Design review of a nanobody against human interleukin-22

The starting design was a 123-residue nanobody (VHH) that sat against a helical face of the cytokine interleukin-22 and an adjoining loop, mainly through CDR2 and CDR3. All structures and binding outcomes here were computed, and none was measured.

Target sequence: APISSHCRLDKSNFQQPYITNRTFMLAKEASLADNNTDVRLIGEKLFHGVSMSERCYLMKQVLNFTLEEVLFPQSDRFQPYMQEVVPFLARLSNRLSTCHIEGDDLHIQRNVQKLKDTVKKLGESGEIKAIGELDLLFMSLRNACI

Starting binder sequence: QVQLQESGGGLVQPGGSLRLSCAASGFTFSQDFMNWVRQAPGEGREWVSSITSITGKAYYADSVKGRFTIARDNVKNTLYLLMDSLKSDDTAVYYCARASFGSRRNLDLFDSWGQGTQVTVSS

Predicted structure:
Amino acid sequence: APISSHCRLDKSNFQQPYITNRTFMLAKEASLADNNTDVRLIGEKLFHGVSMSERCYLMKQVLNFTLEEVLFPQSDRFQPYMQEVVPFLARLSNRLSTCHIEGDDLHIQRNVQKLKDTVKKLGESGEIKAIGELDLLFMSLRNACI
Amino acid sequence: QVQLQESGGGLVQPGGSLRLSCAASGFTFSQDFMNWVRQAPGEGREWVSSITSITGKAYYADSVKGRFTIARDNVKNTLYLLMDSLKSDDTAVYYCARASFGSRRNLDLFDSWGQGTQVTVSS
């Protein structure tokens, strides 16, 4: 099977004032409910040992985890922002469906797994924390994938 | 041209078991969230279970947690619901449904539905 892929998102996705605001408001609302303020999921540790060219693929993994294991179980919370932001992020995930890297991605898998483990260790509080970092997810996707 | 066809329903006694199947065609099955939704007589539709596309994580309504198991077979393009310890409250038409993104409570976001299979739990 082909292993070549394209890991890019059109910059216009990140230049839409309405949905940008709603994403950041969702993160703000969730961060007010976050009791684990001494923990950071999307930070320097996540990117450790990951080259600039690999960062979009890394962020694809984080986005997919966020959609499927964070936003889905919390889908009734933080309305009306949640119902507006989830379809936007899902669209980004769909556009990255062909994003693959050639060769070994074990270092990326390890970094993403550490983030997943942190969220799961905290249970529902970890999911709320991850939603509170959606502004960082947005910015990291923009910086890595445009 | 998405098609979803449920099967495996029937009459069963309380405490019994059934396995529902949903044969899928017309889309890339492995890339979609797949769902079971049920509708009891005179009631609205109730989300039962979902399985995600990429990570394969399973989620369940509180009313069925511990008794039902959702599974998918991406080779056969088939979704399953294994139902154990059935109760009379589980009597319903069970629908297979597809969603392009994750929502367990907003059923208007489901893109495609099967015709349903009847499950009746009665002594």

Residues are numbered sequentially along each chain, not by an antibody scheme. The binder's CDR2 gathered around target Glu68, with Thr52, Ser53, Thr55 and the backbone of Ile54 all hydrogen-bonding to it. Binder Tyr59 bonded to that glutamate's backbone and lay against target Phe72 and Pro73. Binder Phe33, Ser50 and Arg104 also surrounded Phe72. Around the edges, binder Lys57, Phe101 and Arg105 rested on target Glu69, Pro87 and Asp76, respectively. At each step, a script made one or more swaps in the current lead, the best design up to that point.

Step 1. With p.Thr52Asp present, the binder's hold on the target was predicted to loosen greatly. Binder Thr52 had pressed against target Glu68 and hydrogen-bonded to it, whereas the variant could not be placed reliably. Setting one carboxylate beside another probably turned that attraction into repulsion. The starting design remained the current lead.

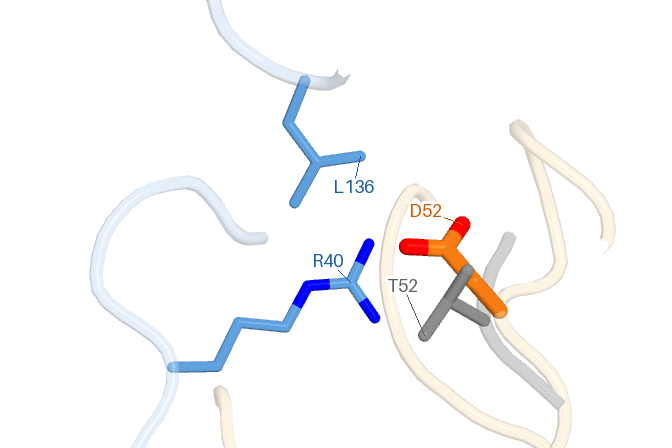
Close-up of p.Thr52Asp with the old binder laid onto the new pose, showing the old side chain in gray, the new one in orange and target Arg40 and Leu136 in blue. Throughout, dashed lines are the polar contacts of just the one model drawn; only those that persist from model to model count as bonds in the text.

Step 2. For the p.Tyr59Leu variant, binding was expected to be weaker than the current lead's. Binder Tyr59 had supplied a hydrogen bond to the backbone of target Glu68 and a ring against Phe72 and Pro73. Leucine has neither the hydroxyl nor the flat face, a plausible cause, although no dependable pose emerged to confirm it. The swap was dropped.

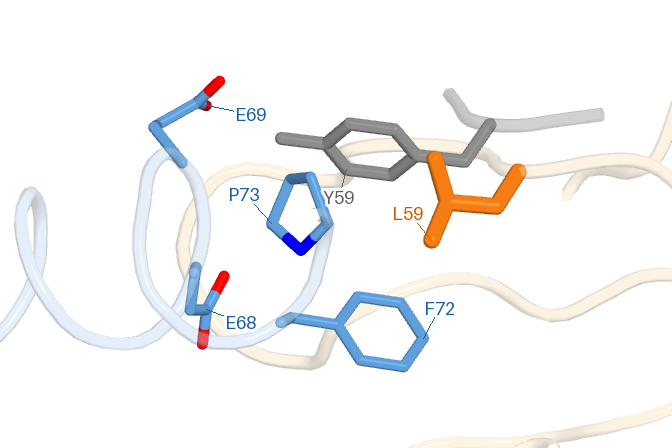
Close-up of p.Tyr59Leu with target Glu68, Glu69, Phe72 and Pro73.

Step 3. Placing p.Tyr59Met on the binder sent predicted binding far below the current lead's. Again the pose was uncertain. Methionine reaches farther than leucine but also lacks a ring and a hydroxyl, so the two results suggested that hydrophobic character alone was not enough here. Binder Tyr59 stayed.

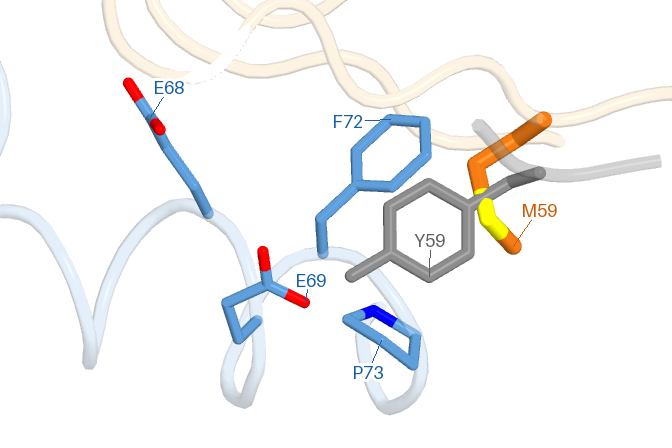
Close-up of p.Tyr59Met with target Glu68, Glu69, Phe72 and Pro73.

Step 4. Against the current lead, p.Ser53Pro/p.Thr55Ser/p.Phe101Tyr won on predicted binding. Binder Pro53 gave up serine's hydrogen bond to target Glu68, Ser55 kept threonine's bonds to it without the packing, and Tyr101 stayed on target Pro87. Elsewhere, binder Lys57 gained a salt bridge to target Glu69, while binder Phe33 came off Glu68. The new bridge or a proline-stiffened CDR2 may have helped, but no single swap could be credited. All three were carried forward.

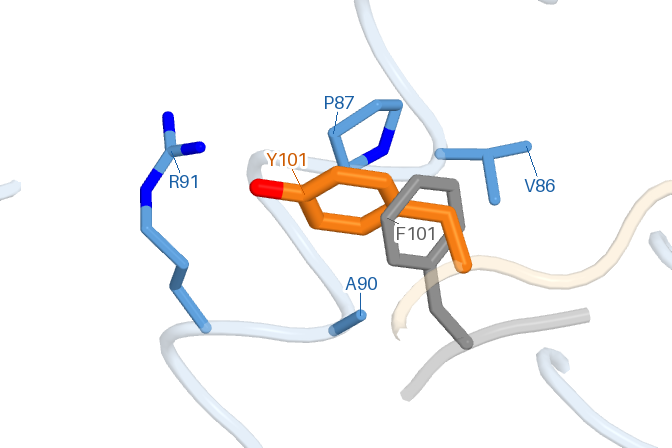
Close-up of p.Phe101Tyr with target Val86, Pro87, Ala90 and Arg91.

Step 5. Against the target, the p.Thr52Lys/p.Pro53His/p.Arg105His variant was predicted to perform far worse than the current lead. Binder Thr52 had bonded to target Glu68, Pro53 had grazed it, and Arg105 had formed a salt bridge with target Asp76. The variant had no trustworthy pose. Larger side chains may have crowded the Glu68 site despite lysine's complementary charge, though the three effects could not be separated. None was kept.

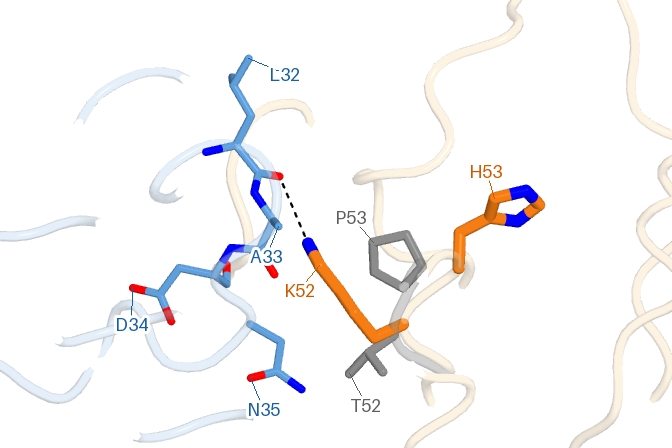
Close-up of p.Thr52Lys/p.Pro53His, the old binder laid onto the new pose, with target Leu32, Ala33, Asp34 and Asn35.

Step 6. Computed binding after p.Phe33Tyr/p.Asp108Ala was slightly better than the current lead's. Binder Tyr33 lay against target Phe72 as phenylalanine had, and binder position 108 had no lasting target contact in either form. The aromatic pairing thus survived, but the contacts did not explain the gain. Both swaps were adopted.

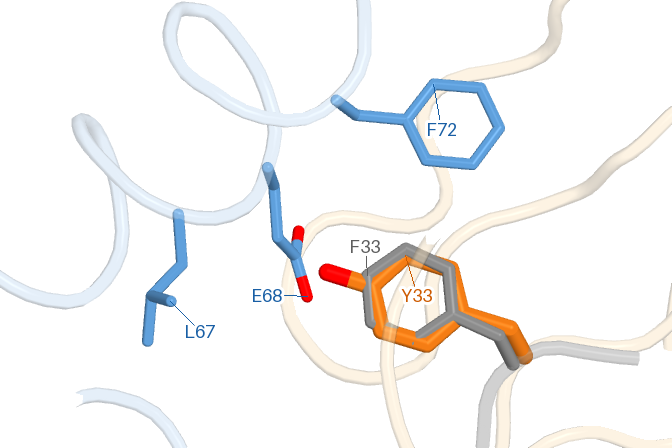
Close-up of p.Phe33Tyr with target Leu67, Glu68 and Phe72.

Step 7. With p.Gly56Ser/p.Gly102Pro/p.Phe110Tyr present, the binder's modelled hold tightened slightly. Binder Gly102 had only brushed target Phe72, whereas Pro102 nestled against Leu67, Phe72 and Val86, and the binder's framework Trp47 also reached Phe72. Binder Ser56 and Tyr110 made no steady contact. Proline's nonpolar ring plausibly suited this hydrophobic patch, although it was never tested alone. All three swaps joined the current lead.

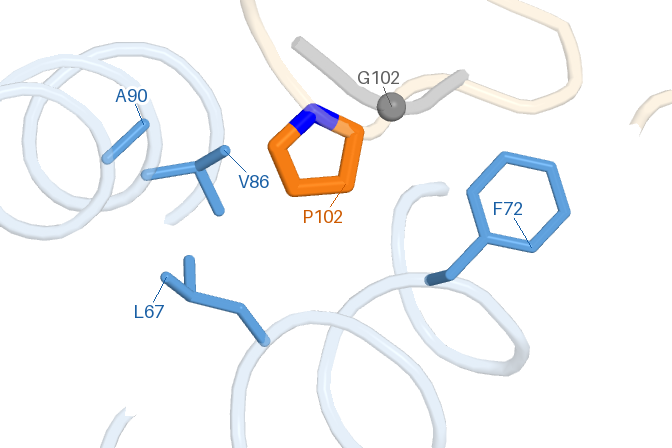
Close-up of p.Gly102Pro with target Leu67, Phe72, Val86 and Ala90.

Step 8. For the p.Gln31Ser/p.Lys57Leu/p.Arg105His variant, expected binding was weaker than the current lead's. Binder Leu57 still touched target Glu69 and binder His105 hydrogen-bonded to target Asp76, but both salt bridges were gone. Binder position 31 lost a marginal contact, and binder Tyr33 and Tyr101 slipped off target Glu68 and Ala90. Lost charge pairing was a likely cost, and the set was discarded.

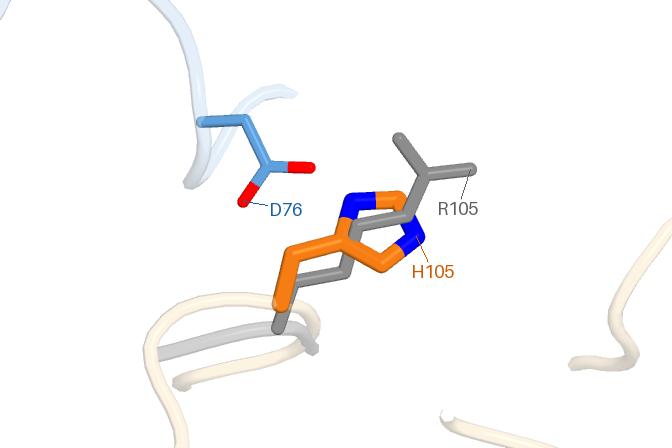
Close-up of p.Arg105His with target Asp76.

Step 9. Placing p.Asp32Asn/p.Ala99Gly/p.Arg105Tyr on the binder left predicted binding about level with the current lead's. Binder positions 32 and 99 had no regular target contact before or after. Binder Tyr105 leaned on target Asp76 without arginine's salt bridge, and several packing contacts elsewhere lapsed. That bridge therefore looked dispensable, unless the other swaps compensated. The current lead was unchanged.

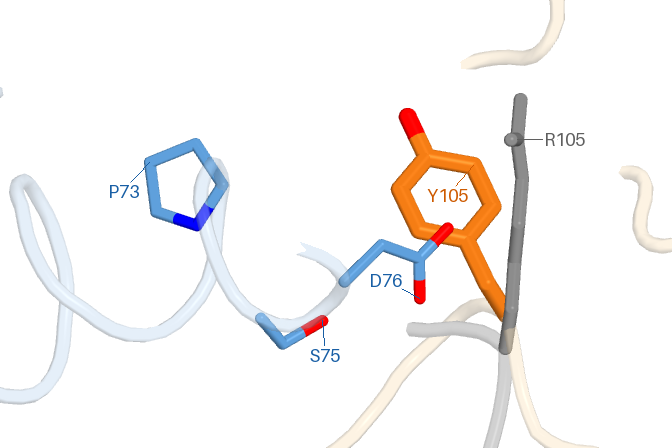
Close-up of p.Arg105Tyr with target Pro73, Ser75 and Asp76.

Step 10. Against the current lead, p.Lys57Asn lost heavily on predicted binding. Binder Asn57 touched and hydrogen-bonded to target Glu69 in place of lysine's salt bridge. Binder Ser55 also lost a hydrogen bond to target Glu68, and binder Tyr33 and Trp47 parted from Glu68 and Phe72. This lone swap suggested that a short, neutral amide could not replace lysine's reach and charge. Lysine was retained.

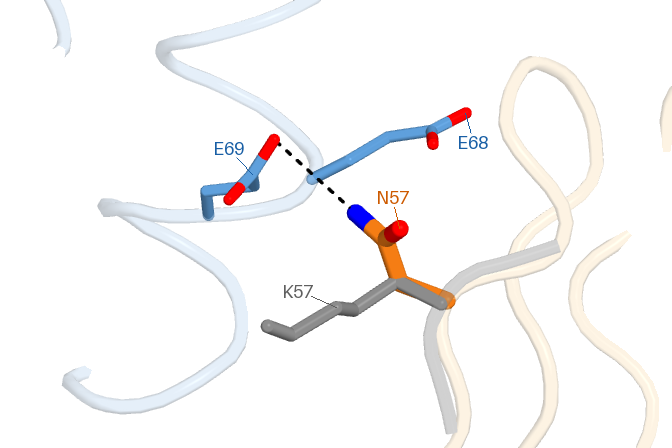
Close-up of p.Lys57Asn with target Glu68 and Glu69.

Step 11. Against the target, the p.Pro53Ser/p.Ser56Gly/p.Tyr110Phe variant was computed to perform worse than the current lead. All three swaps restored starting residues. Binder Ser53 and Tyr33 gained hydrogen bonds to target Glu68, but binder Trp47 left target Phe72, binder Arg104 lost a salt bridge to target Asp76, and binder Lys57 came near the like charge of target Lys120. A less favorable seating may have outweighed the added bonds. The reversions were not kept.

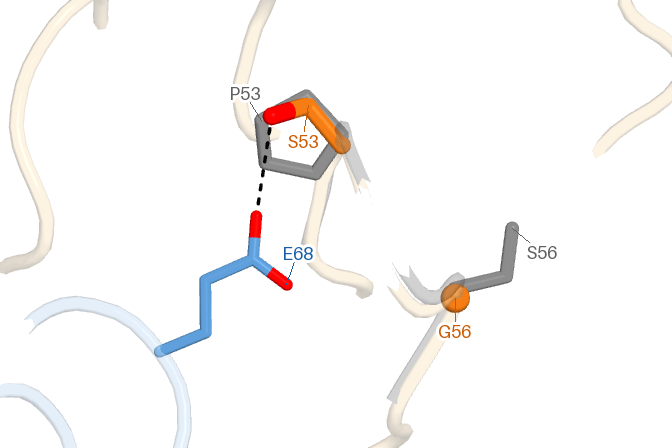
Close-up of p.Pro53Ser/p.Ser56Gly with target Glu68.

Step 12. Predicted binding after p.Lys57Ala/p.Arg105Gly was worse than the current lead's. Binder Ala57 merely rested on target Glu69, Gly105 no longer held the target, and binder Arg104 lost its bridge to target Asp76. Both acidic target residues were thus stripped of their salt bridges, which probably accounted for the decline. The pair was dropped.

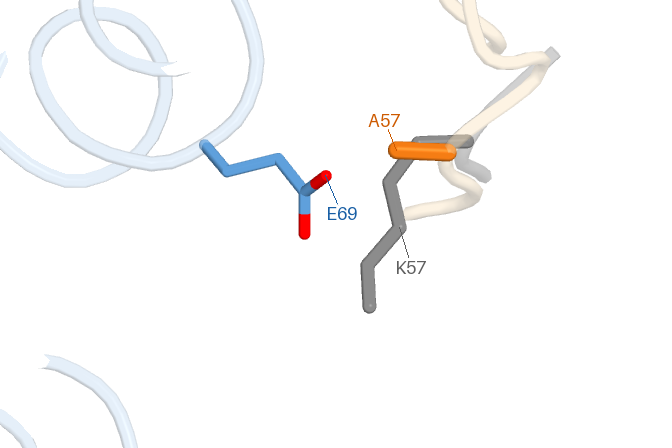
Close-up of p.Lys57Ala with target Glu69.

Step 13. With p.Ser50Tyr present, the binder's hold was predicted to loosen sharply. Binder Tyr50 contacted target Phe72 as serine had, but binder Tyr33 and Trp47 both lost touch with that ring. The small serine seemed to leave room for Phe72 among its neighbours, room that tyrosine took up. The swap was rejected.

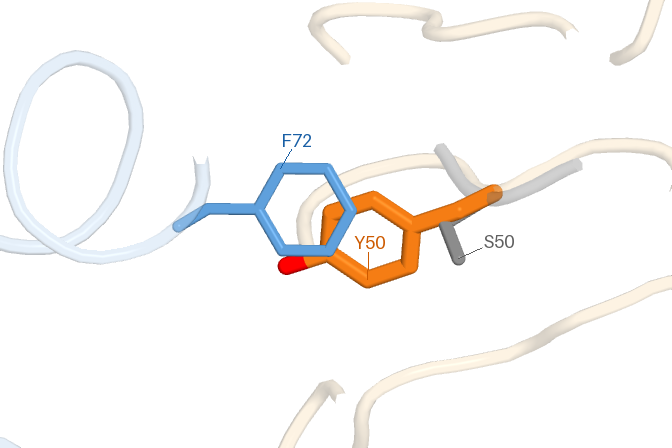
Close-up of p.Ser50Tyr with target Phe72.

Step 14. For the p.Ser103Ala variant, binding was expected to be slightly stronger than the current lead's. Both side chains only skimmed target Phe72 and Ser75, and binder Tyr33 ceased to lean on target Glu68. The serine hydroxyl appeared unnecessary, but the contacts gave no clear reason for the gain. The alanine was carried forward.

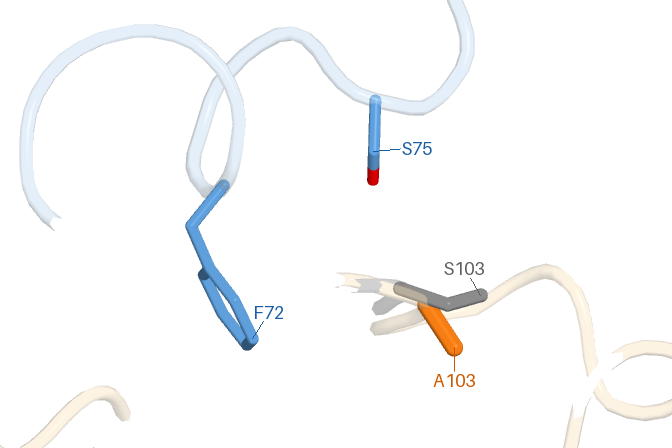
Close-up of p.Ser103Ala with target Phe72 and Ser75.

Step 15. Placing p.Ser50Trp on the binder drove computed binding far below the current lead's. Serine had sat directly against target Phe72, and the tryptophan variant found no convincing pose. Together with the tyrosine result, this pointed to a space too tight for a large ring. Binder Ser50 stayed.

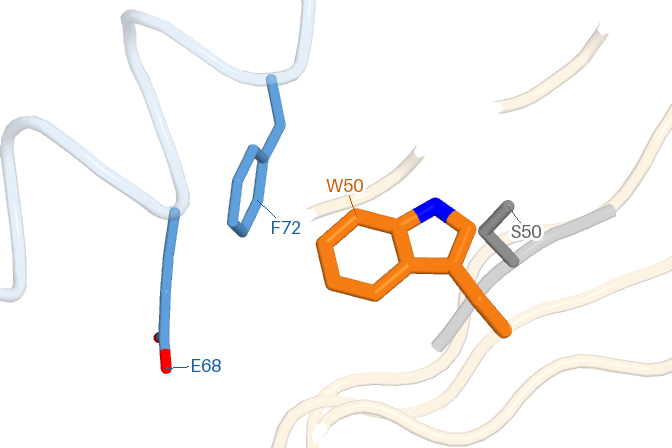
Close-up of p.Ser50Trp with target Glu68 and Phe72.

Step 16. Against the current lead, p.Asp32Tyr won on predicted binding. Neither residue made a persistent target contact, and the only change elsewhere was that binder Tyr101 came off target Val86, so the contacts left the gain unexplained. A reshaped CDR1, or less negative charge facing an acidic site, remained conjecture. This variant became the current lead.

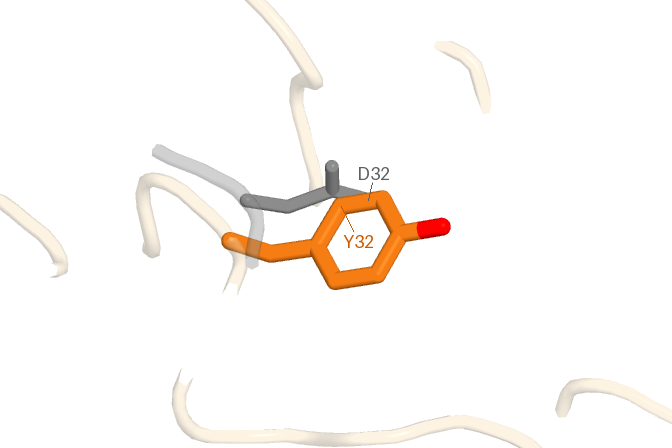
Close-up of p.Asp32Tyr, with no target residue near enough to be drawn.

Step 17. Against the target, the p.Arg104Gln variant was predicted to perform on par with the current lead. Binder Arg104 had lain on target Phe72, bonded to the backbone of Pro73 and bridged to Asp76. Glutamine lost the bridge but kept the packing and bonded to the backbone of Phe72 instead. A long polar side chain apparently sufficed without the charge. The current lead kept arginine.

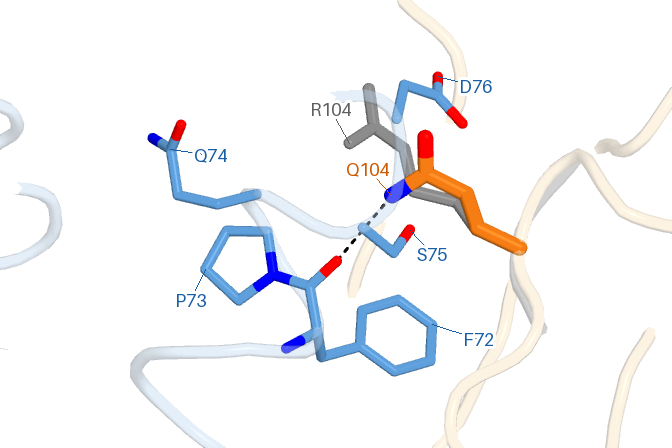
Close-up of p.Arg104Gln with target Phe72, Pro73, Gln74, Ser75 and Asp76.

Step 18. Modelled binding after p.Lys57Val/p.Ala103Ser/p.Arg105Tyr was worse than the current lead's. Binder Val57 and Tyr105 touched target Glu69 and Asp76 without salt bridges, and binder Ser103 remained peripheral. Binder Arg104 also lost its bridge, and binder Ser55 a hydrogen bond to target Glu68. Steps 9 and 10 made the missing lysine the likeliest cause, though it was not isolated here. The set was dropped.

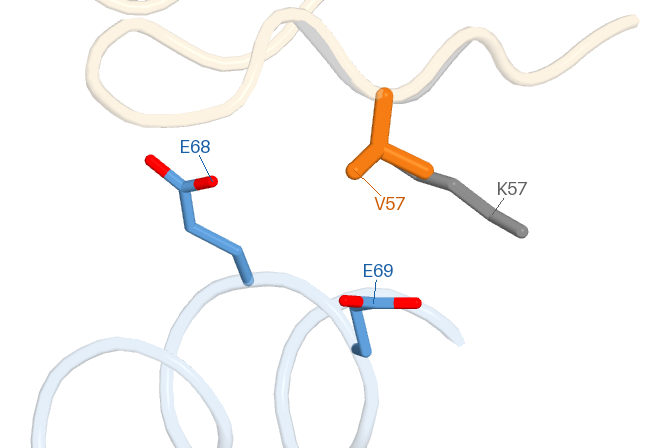
Close-up of p.Lys57Val with target Glu68 and Glu69.

The best design overall came from step 16 and was predicted to bind far better than the start, with a confidently modelled interface. It carried p.Asp32Tyr/p.Phe33Tyr/p.Ser53Pro/p.Thr55Ser/p.Gly56Ser/p.Phe101Tyr/p.Gly102Pro/p.Ser103Ala/p.Asp108Ala/p.Phe110Tyr.

Final binder sequence: QVQLQESGGGLVQPGGSLRLSCAASGFTFSQYYMNWVRQAPGEGREWVSSITPISSKAYYADSVKGRFTIARDNVKNTLYLLMDSLKSDDTAVYYCARASYPARRNLALYDSWGQGTQVTVSS

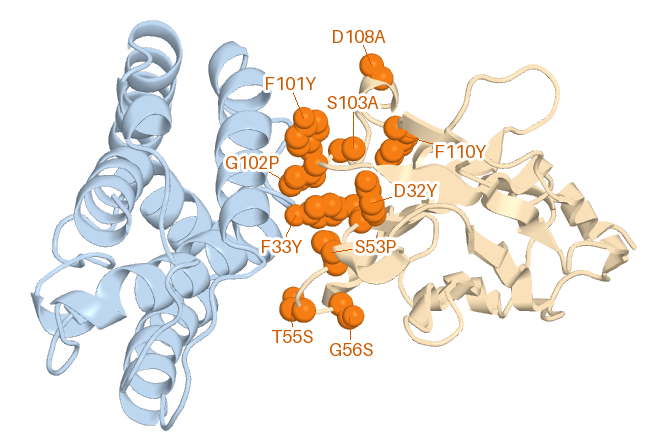
The whole final complex, with the target in pale blue, the binder in pale orange and the side chains that differ from the start as orange spheres.

The predictions favored a binder built around target Glu68, Glu69 and Phe72. Glu68 was best served by compact, neutral hydrogen-bond donors: binder Thr52, Ser55 and the backbone of Ile54. Glu69 called for a long, positive side chain at binder position 57, where every variant lacking lysine fared worse. Phe72 sat among binder Tyr33, Trp47, Tyr59, Pro102 and Arg104, with a small residue at position 50 apparently making room. Binder Tyr101 extended the interface over target Pro87 and Ala90.

The predictions also favored tyrosine at binder position 32 and, slightly, alanine at 103, for reasons the contacts did not reveal. Charge seemed more negotiable opposite target Asp76, since variants lacking either binder Arg104 or Arg105 could hold level. They disfavored an acid at binder position 52, probably also added bulk at 52 and 53, large rings at 50, nonaromatic replacements for Tyr59, and any trade of Lys57 for a neutral side chain among those tried.